# Nanobody variants against an Erythrobacter VOC family protein

The site on this target, a VOC family protein from Erythrobacter, posed a problem of mixed chemistry. A binder had to cover a patch rich in alanine, glycine and proline, which offer little side chain to grip, while also accommodating the charged residues around it.

Target sequence: METALEHRAFDVGFVTRDAEPMQRFYQDVLGLQHVATIPVGPDTLIKLAYGRSILKLYVPAAPPTPSADPERWASQAGIRYITVPVDDARATLERCRNAGAPIYSEIVELPADRRAAIVGDPDGNAIELFEDPASMARKTGETA

Starting nanobody: EVQLVESGGGLVQAGGSLRLSCVASGINIGSYANAWYRQPPGNERDWVATIWRGGTNYADSVKGRFTVSRDNAKNTLYLQMNSLEPEDTATYYCWDIGKWIWGQGTLVTVSS

The predicted pose of the binder on its target:
Amino acid sequence: METALEHRAFDVGFVTRDAEPMQRFYQDVLGLQHVATIPVGPDTLIKLAYGRSILKLYVPAAPPTPSADPERWASQAGIRYITVPVDDARATLERCRNAGAPIYSEIVELPADRRAAIVGDPDGNAIELFEDPASMARKTGETA
Amino acid sequence: EVQLVESGGGLVQAGGSLRLSCVASGINIGSYANAWYRQPPGNERDWVATIWRGGTNYADSVKGRFTVSRDNAKNTLYLQMNSLEPEDTATYYCWDIGKWIWGQGTLVTVSS
């Protein structure tokens, strides 16, 4: 029997001044699915689904100041990146590259056939593309 | 109105150089990342180079020969192309990821 926690995930919210490029990137390049656009007074909230997680784009009517150095994600404390689990990090990285995204880190091979890369979204936020064969629910029953 | 306009294409002999320009209007070049693409005759559009505040990235086929740069005060993206080869013949396009917008293209023909 699955527990309620197995269906829960963190959501993430970005404040952005321009939703359309962000939607194009997350929907067309990363494959997130638009599920809602909600007025919040004069502001707009856009919800994009990825599995059990929601990526929220909050678009204030008064445009926010851009982040000073989003691409220098490791040089400042705080929330600096998100991870997008993917089935094929190399293929996903190439889609991001072909969309003109900055590549903050090329593929790094990790133990247990894992791999990661880091790209910038249209606002420069650091997005880790992470491939983990175990998390893809392999049906072999193998254990490490 | 938002536009990216490429220029500087033309006919050049192999081994030669060209500098392409992409002038933006209605948006600010360099708000985040910009890129160059090219479409060889009869082929798909291929990524060439990306520039952002923290760095640059190049396709392997152009690395060492092409340099992307930008001048934010002139709202212009550049592609310096050196040691041109016939395989570099293509229409070159400017791209702004922050607005998800293309330019109209400028043709580069490299004769052997």

Residues are numbered sequentially along each chain, not by an antibody convention. Binding was never measured, and all structures and effects described here were computed predictions.

In the starting model, the binder's Tyr37 and Trp95 hydrogen-bonded to the target backbone between Asn98 and Gly100, while its Arg53 and Lys99 formed salt bridges with target Glu71 and Asp18. Each variant was made from and compared with the baseline, the best design up to that point.

## 1. T50V

Binder Thr50, in CDR2, only grazed target Gly100, Ala101 and Pro102. Its replacement by valine was predicted to be strongly deleterious, and no reliable binding pose emerged. Because the two side chains are nearly the same size, the likely cause was the loss of a polar group near the target backbone.

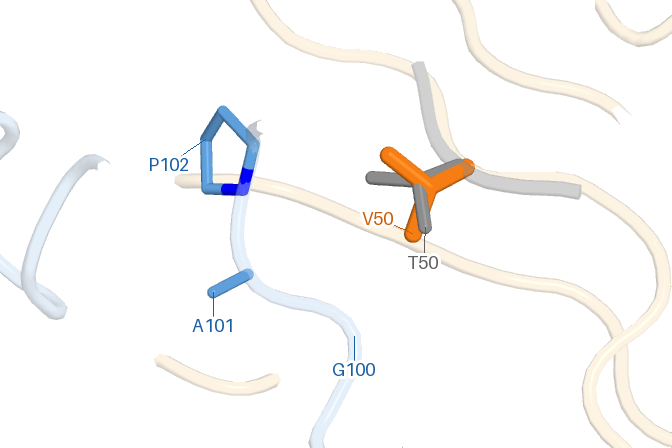
T50V is overlaid on the earlier pose near target Gly100, Ala101 and Pro102, with the old side chain gray, the new one orange and target residues blue. Here and below, any dashes link polar atoms that lie close in one sampled model; a bond that most other predictions lack is treated as absent in the text.

## 2. Y32L

In CDR1, leucine replaced Tyr32, which lay against target Pro122 and Asp123. The variant came out ahead in the prediction and became the baseline. Leu32 retained only the Asp123 contact, but elsewhere binder Trp47 reached target Asn98 and binder Asn57 hydrogen-bonded to target Arg97. Binder Arg53 lost a hydrogen bond to the target's Ala68 backbone and approached its like-charged Arg72. The benefit may have come from this wider resettling.

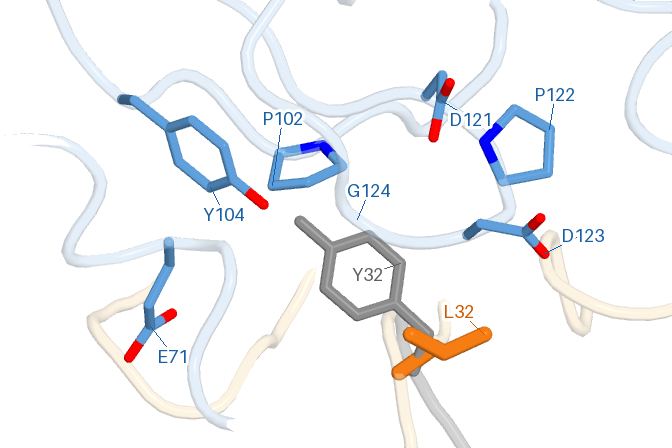
Y32L is shown with target Pro102, Pro122 and Asp123.

## 3. A33S

This edit added a hydroxyl to Ala33, a CDR1 residue resting on target Pro102. The modelled interaction got weaker. Serine preserved that contact and even gained a hydrogen bond to the backbone of target Gly100, but the bond may not have repaid the cost of stripping water from the hydroxyl.

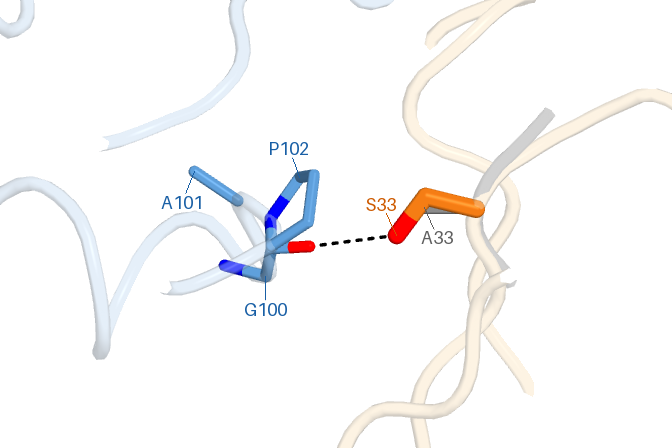
A33S is shown beside target Gly100, Ala101 and Pro102.

## 4. A33L

The same alanine, with its methyl against target Pro102, was next enlarged to leucine. This was expected to reduce affinity sharply, and the nanobody could not be placed with confidence. Taken with the serine result, this suggested a tight space suited to a small nonpolar group.

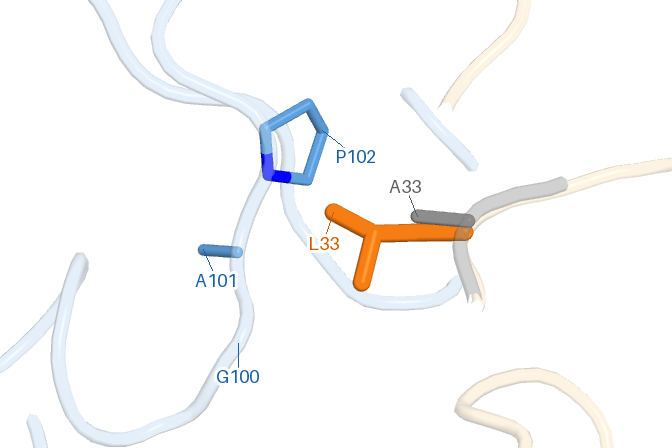
A33L is superimposed on the earlier pose beside target Gly100, Ala101 and Pro102.

## 5. N57S and I97Y

Two binder residues changed together: Asn57 in CDR2, which hydrogen-bonded to target Arg97, and Ile97 in CDR3, which touched target Ala101 and Pro122. The pair was predicted to be beneficial, and both edits entered the baseline.

Ser57 made no lasting contact, whereas Tyr97 spread across target Phe25, Ala99 through Pro102, Asp121 and Pro122, and hydrogen-bonded to the Gly120 backbone. Binder Trp52 and Arg53 also gained contacts with target Glu71. A broad ring plausibly suited this patch of small residues, although the effects of the two edits were not separated here.

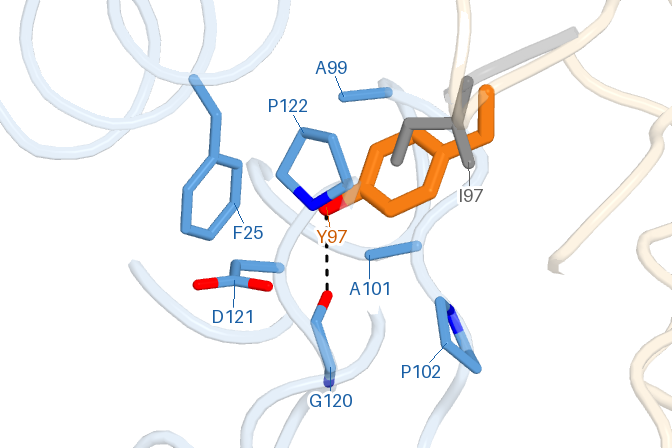
I97Y is shown among target Phe25, Ala101, Gly120 and Pro122.

## 6. Y97A and K99N

In CDR3, alanine replaced the extensively packed Tyr97, and asparagine replaced Lys99, the salt-bridge partner of target Asp18. The variant fell far behind in the prediction and had no dependable pose. A ring and a charge were removed at once, so the loss could not be assigned to either alone.

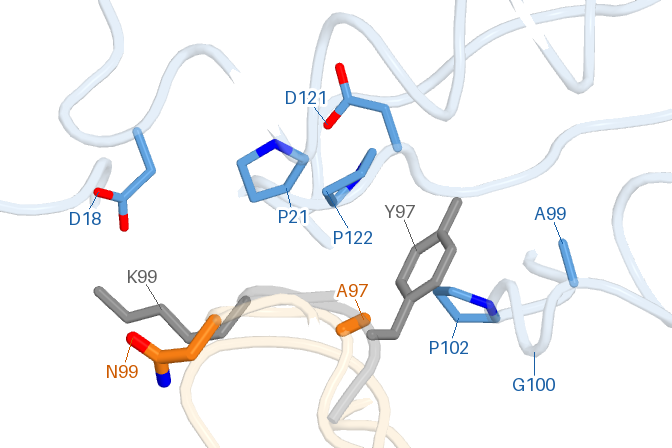
Y97A and K99N are laid onto the earlier pose near target Asp18, Pro102 and Pro122.

## 7. R53Y

In the baseline, CDR2 residue Arg53 formed a salt bridge with target Asp69 and a hydrogen bond from its backbone to target Glu71. Tyrosine here was expected to hurt considerably. The backbone bond survived and the ring lay against target Arg72, but the salt bridge was gone. The new packing apparently could not replace a positive charge beside this acidic loop.

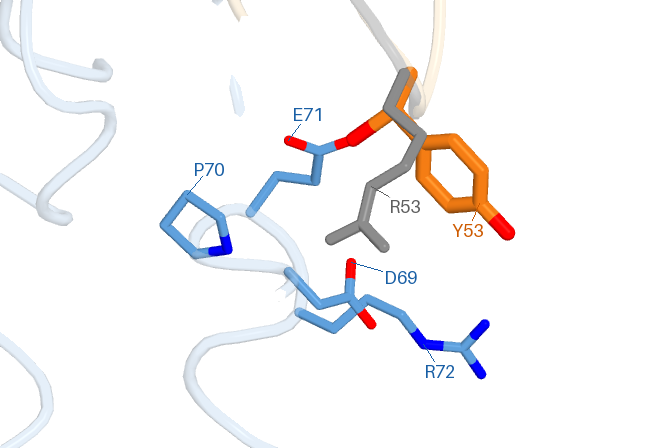
R53Y is shown with target Asp69, Glu71 and Arg72.

## 8. R53K and K99R

Binder Arg53 and Lys99, paired respectively with target Asp69 and Asp18, traded residue types. The exchange was predicted to be neutral and was not kept. Lys53 preserved both the salt bridge and the backbone bond, consistent with charge being what mattered there. Arg99 lost its salt bridge and sat near the like-charged target Arg17, while binder Trp52 gained contact with target Tyr104. These changes may have been small or may have offset one another.

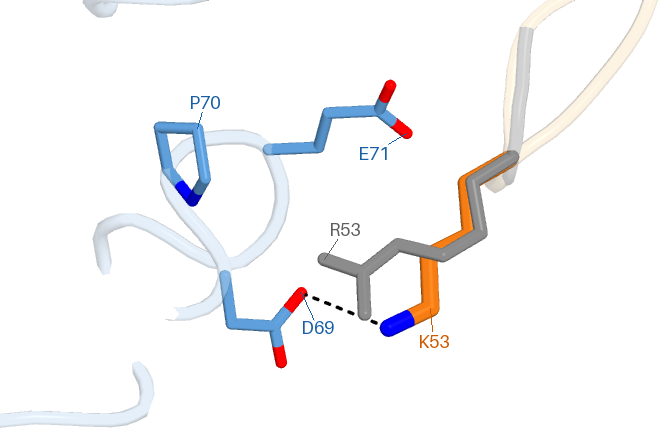
R53K is shown with target Asp69, Pro70 and Glu71.

## 9. T50N

Binder Thr50, by now resting against target Gly100, was changed to asparagine. The modelled interaction stayed about as strong, and the baseline kept threonine. Asn50 held that contact and added hydrogen bonds to the backbone of target Arg97 and Ala101, but binder Tyr37 lost one to target Ala99, and binder Leu32 changed packing partners. The tolerance of asparagine, unlike valine, supported a need for polarity here.

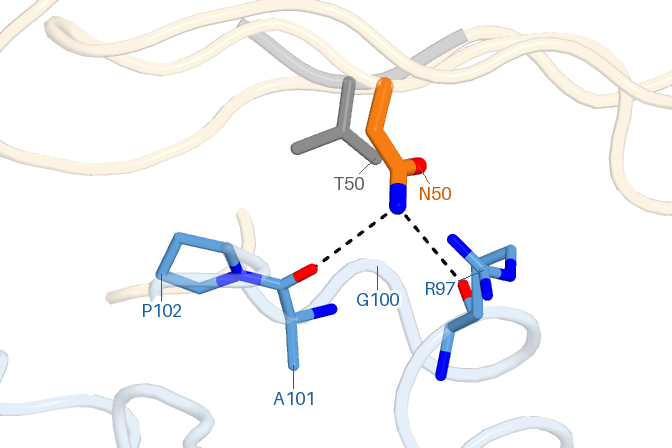
T50N is shown beside target Arg97, Gly100 and Ala101.

## 10. W95D

Aspartate replaced CDR3 residue Trp95, which hydrogen-bonded to the backbone of target Ala99. Predicted affinity dropped steeply, and no convincing complex formed. A carboxylate cannot donate a hydrogen bond as the indole does, and its charge was probably unwelcome near backbone carbonyls.

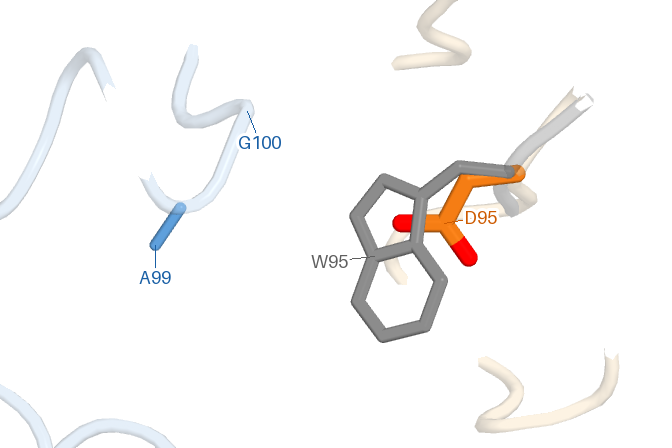
W95D is overlaid on the earlier pose beside target Ala99 and Gly100.

## 11. Y97D

Binder Tyr97, which covered the patch around target Ala101 and Pro122, was changed to aspartate. This edit was predicted to be highly deleterious, leaving the binding mode uncertain. The short, charged side chain presumably gave up the ring's packing and was costly to bury against a largely nonpolar surface.

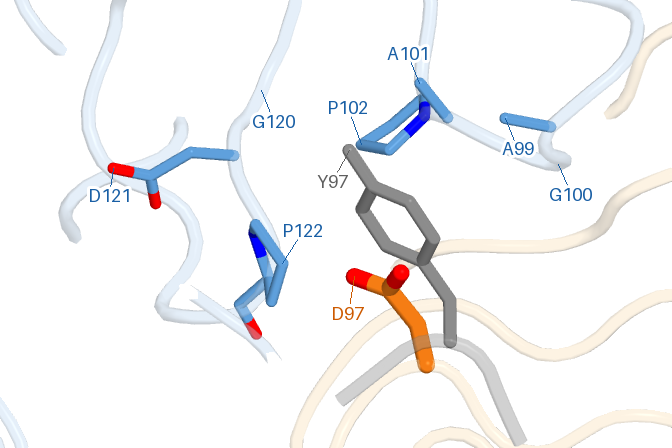
Y97D is placed on the earlier pose near target Ala101, Asp121 and Pro122.

## 12. W52D and Y97F

Trp52 in CDR2, which lay against target Glu71, Pro102 and Ile103, became aspartate, while binder Tyr97 lost the hydroxyl from its ring near target Gly120. Together the edits were expected to hurt badly, and no pose could be trusted. Replacing a large ring with an acid next to a glutamate was the more drastic change, but this variant alone could not apportion the damage.

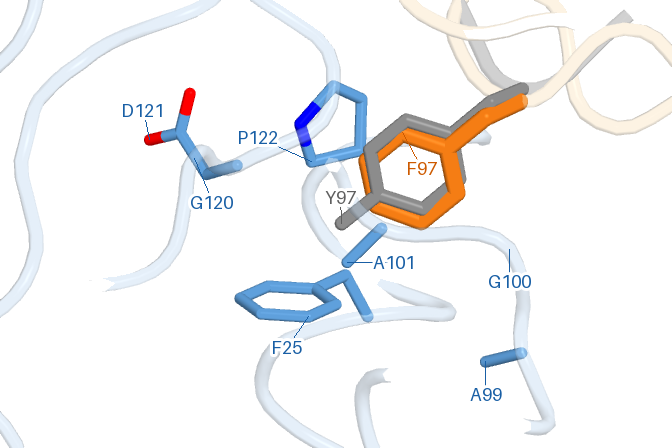
Y97F is shown with target Phe25, Gly120 and Pro122.

## 13. Y97F

Here phenylalanine was the only edit, replacing the binder tyrosine that covered the central patch and hydrogen-bonded to target Gly120. The modelled interaction got stronger, making this variant the baseline. Phe97 kept every packing partner without the hydrogen bond, so the hydroxyl may have cost more to bury than it returned. The result also implicated W52D in the preceding loss.

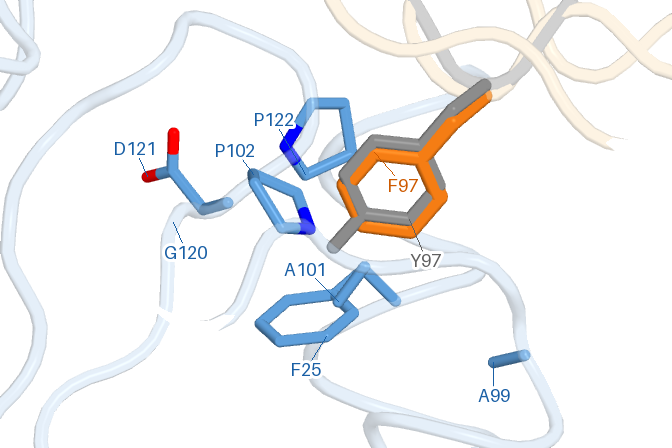
Y97F is shown among target Phe25, Pro102, Gly120 and Pro122.

## 14. F97I

Binder Phe97, spanning the target from Phe25 to Pro102 and Pro122, was returned to the original isoleucine. The reversion came out far behind in the prediction. Ile97 reached only target Ala101 and Pro122. In addition, binder Tyr37 lost its packing against target Asn98, and binder Trp95 its hydrogen bond to target Ala99. The ring therefore seemed both to fill the patch and to steady neighbouring contacts.

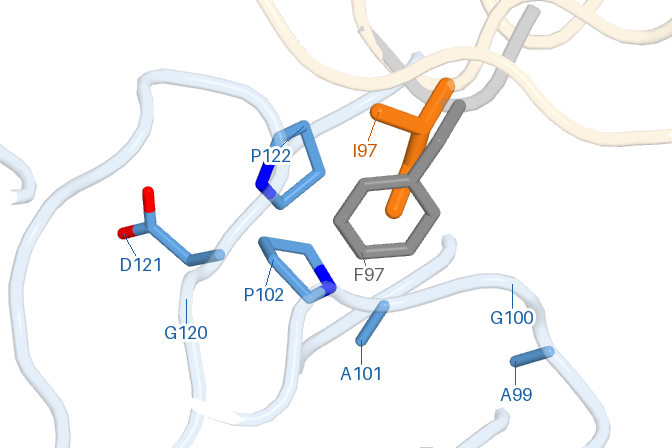
F97I is shown with target Ala99, Ala101 and Pro122.

## 15. F97P

Proline was then substituted for the same phenylalanine over the target's central patch. It was expected to reduce affinity greatly, and the model found no well-defined pose. Besides removing the aromatic surface, proline restricts the backbone and may have distorted CDR3.

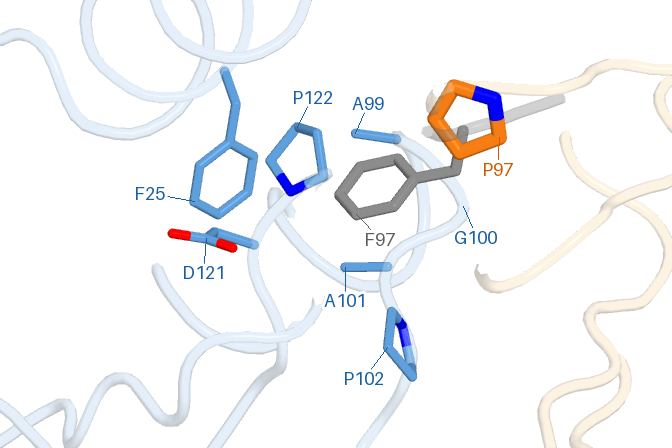
F97P is superimposed on the earlier pose near target Phe25, Ala101 and Pro122.

## 16. L32Y and G98K

Binder Leu32, touching target Asp123, reverted to tyrosine, and lysine replaced Gly98 of CDR3, which merely brushed target Pro21 and Pro122. The variant came out level in the prediction, and neither edit was retained.

Tyr32 contacted target Pro102, Asp121, Pro122 and Gly124, with hydrogen bonds to Tyr104 and the Asp121 backbone. The new lysine remained at the margin, and binder Tyr37 lost its packing against target Asn98. The contacts did not explain why tyrosine was tolerated here when leucine had been preferred earlier.

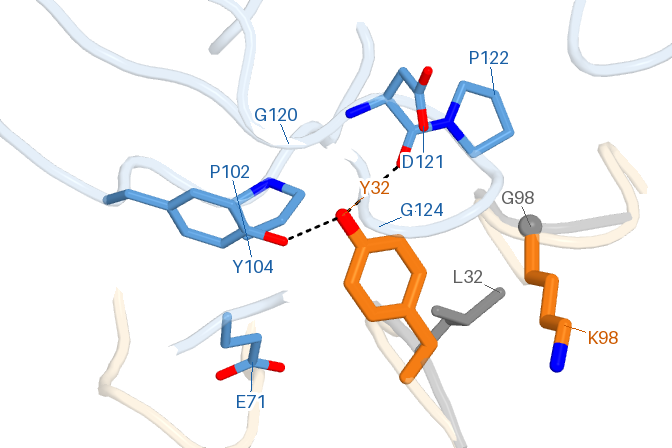
L32Y and G98K are shown with target Pro102, Tyr104, Asp121 and Pro122.

## 17. G54Y

Tyrosine replaced Gly54 in CDR2, whose backbone hydrogen-bonded to target Glu71. The edit was expected neither to help nor to hurt, so the baseline stood. Tyr54 hydrogen-bonded to target Asp69 and lay along Asp69, Glu71 and Arg72, but the backbone bond disappeared, perhaps making an even trade.

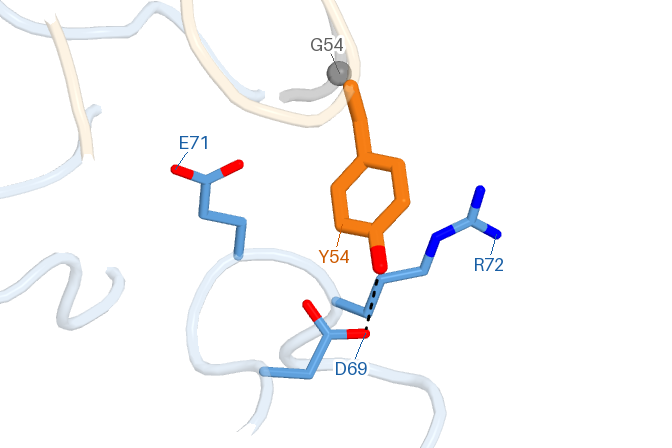
G54Y is shown beside target Asp69, Glu71 and Arg72.

## The final design and the target's preferences

The best design was variant 13, which differed from the start by Y32L, N57S and I97F. It came out far ahead of the starting nanobody in the prediction, with a confidently modelled interface.

Final sequence: EVQLVESGGGLVQAGGSLRLSCVASGINIGSLANAWYRQPPGNERDWVATIWRGGTSYADSVKGRFTVSRDNAKNTLYLQMNSLEPEDTATYYCWDFGKWIWGQGTLVTVSS

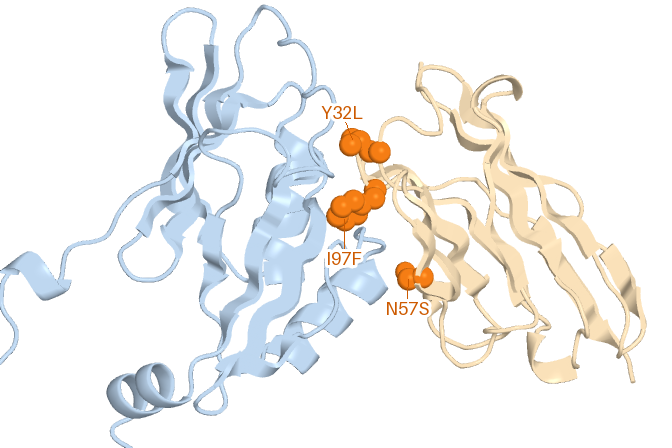
The whole final complex is shown with the target pale blue, the binder pale orange and the side chains that differ from the start as orange spheres.

The predictions favored an aromatic ring at binder position 97, preferably phenylalanine, over the target's alanine, glycine and proline patch. Around it, they favored a small nonpolar residue at 33, a polar one at 50, tryptophans at 52 and 95, and a positive charge at 53 facing target Asp69. Leucine served at 32, although tyrosine was tolerated alongside G98K, and position 54 accepted bulk without benefit. Binder Tyr37, Trp47 and Trp100 also carried contacts but were never varied, and the salt bridge of binder Lys99 was never tested alone.

The predictions disfavored non-aromatic residues at binder position 97, aspartate in place of interface rings, added bulk or polarity at 33, valine at 50 and loss of the charge at 53. Extra hydrogen bonds were no guarantee of improvement: the modelled site chiefly rewarded close nonpolar packing at its centre and a complementary charge at its acidic edge.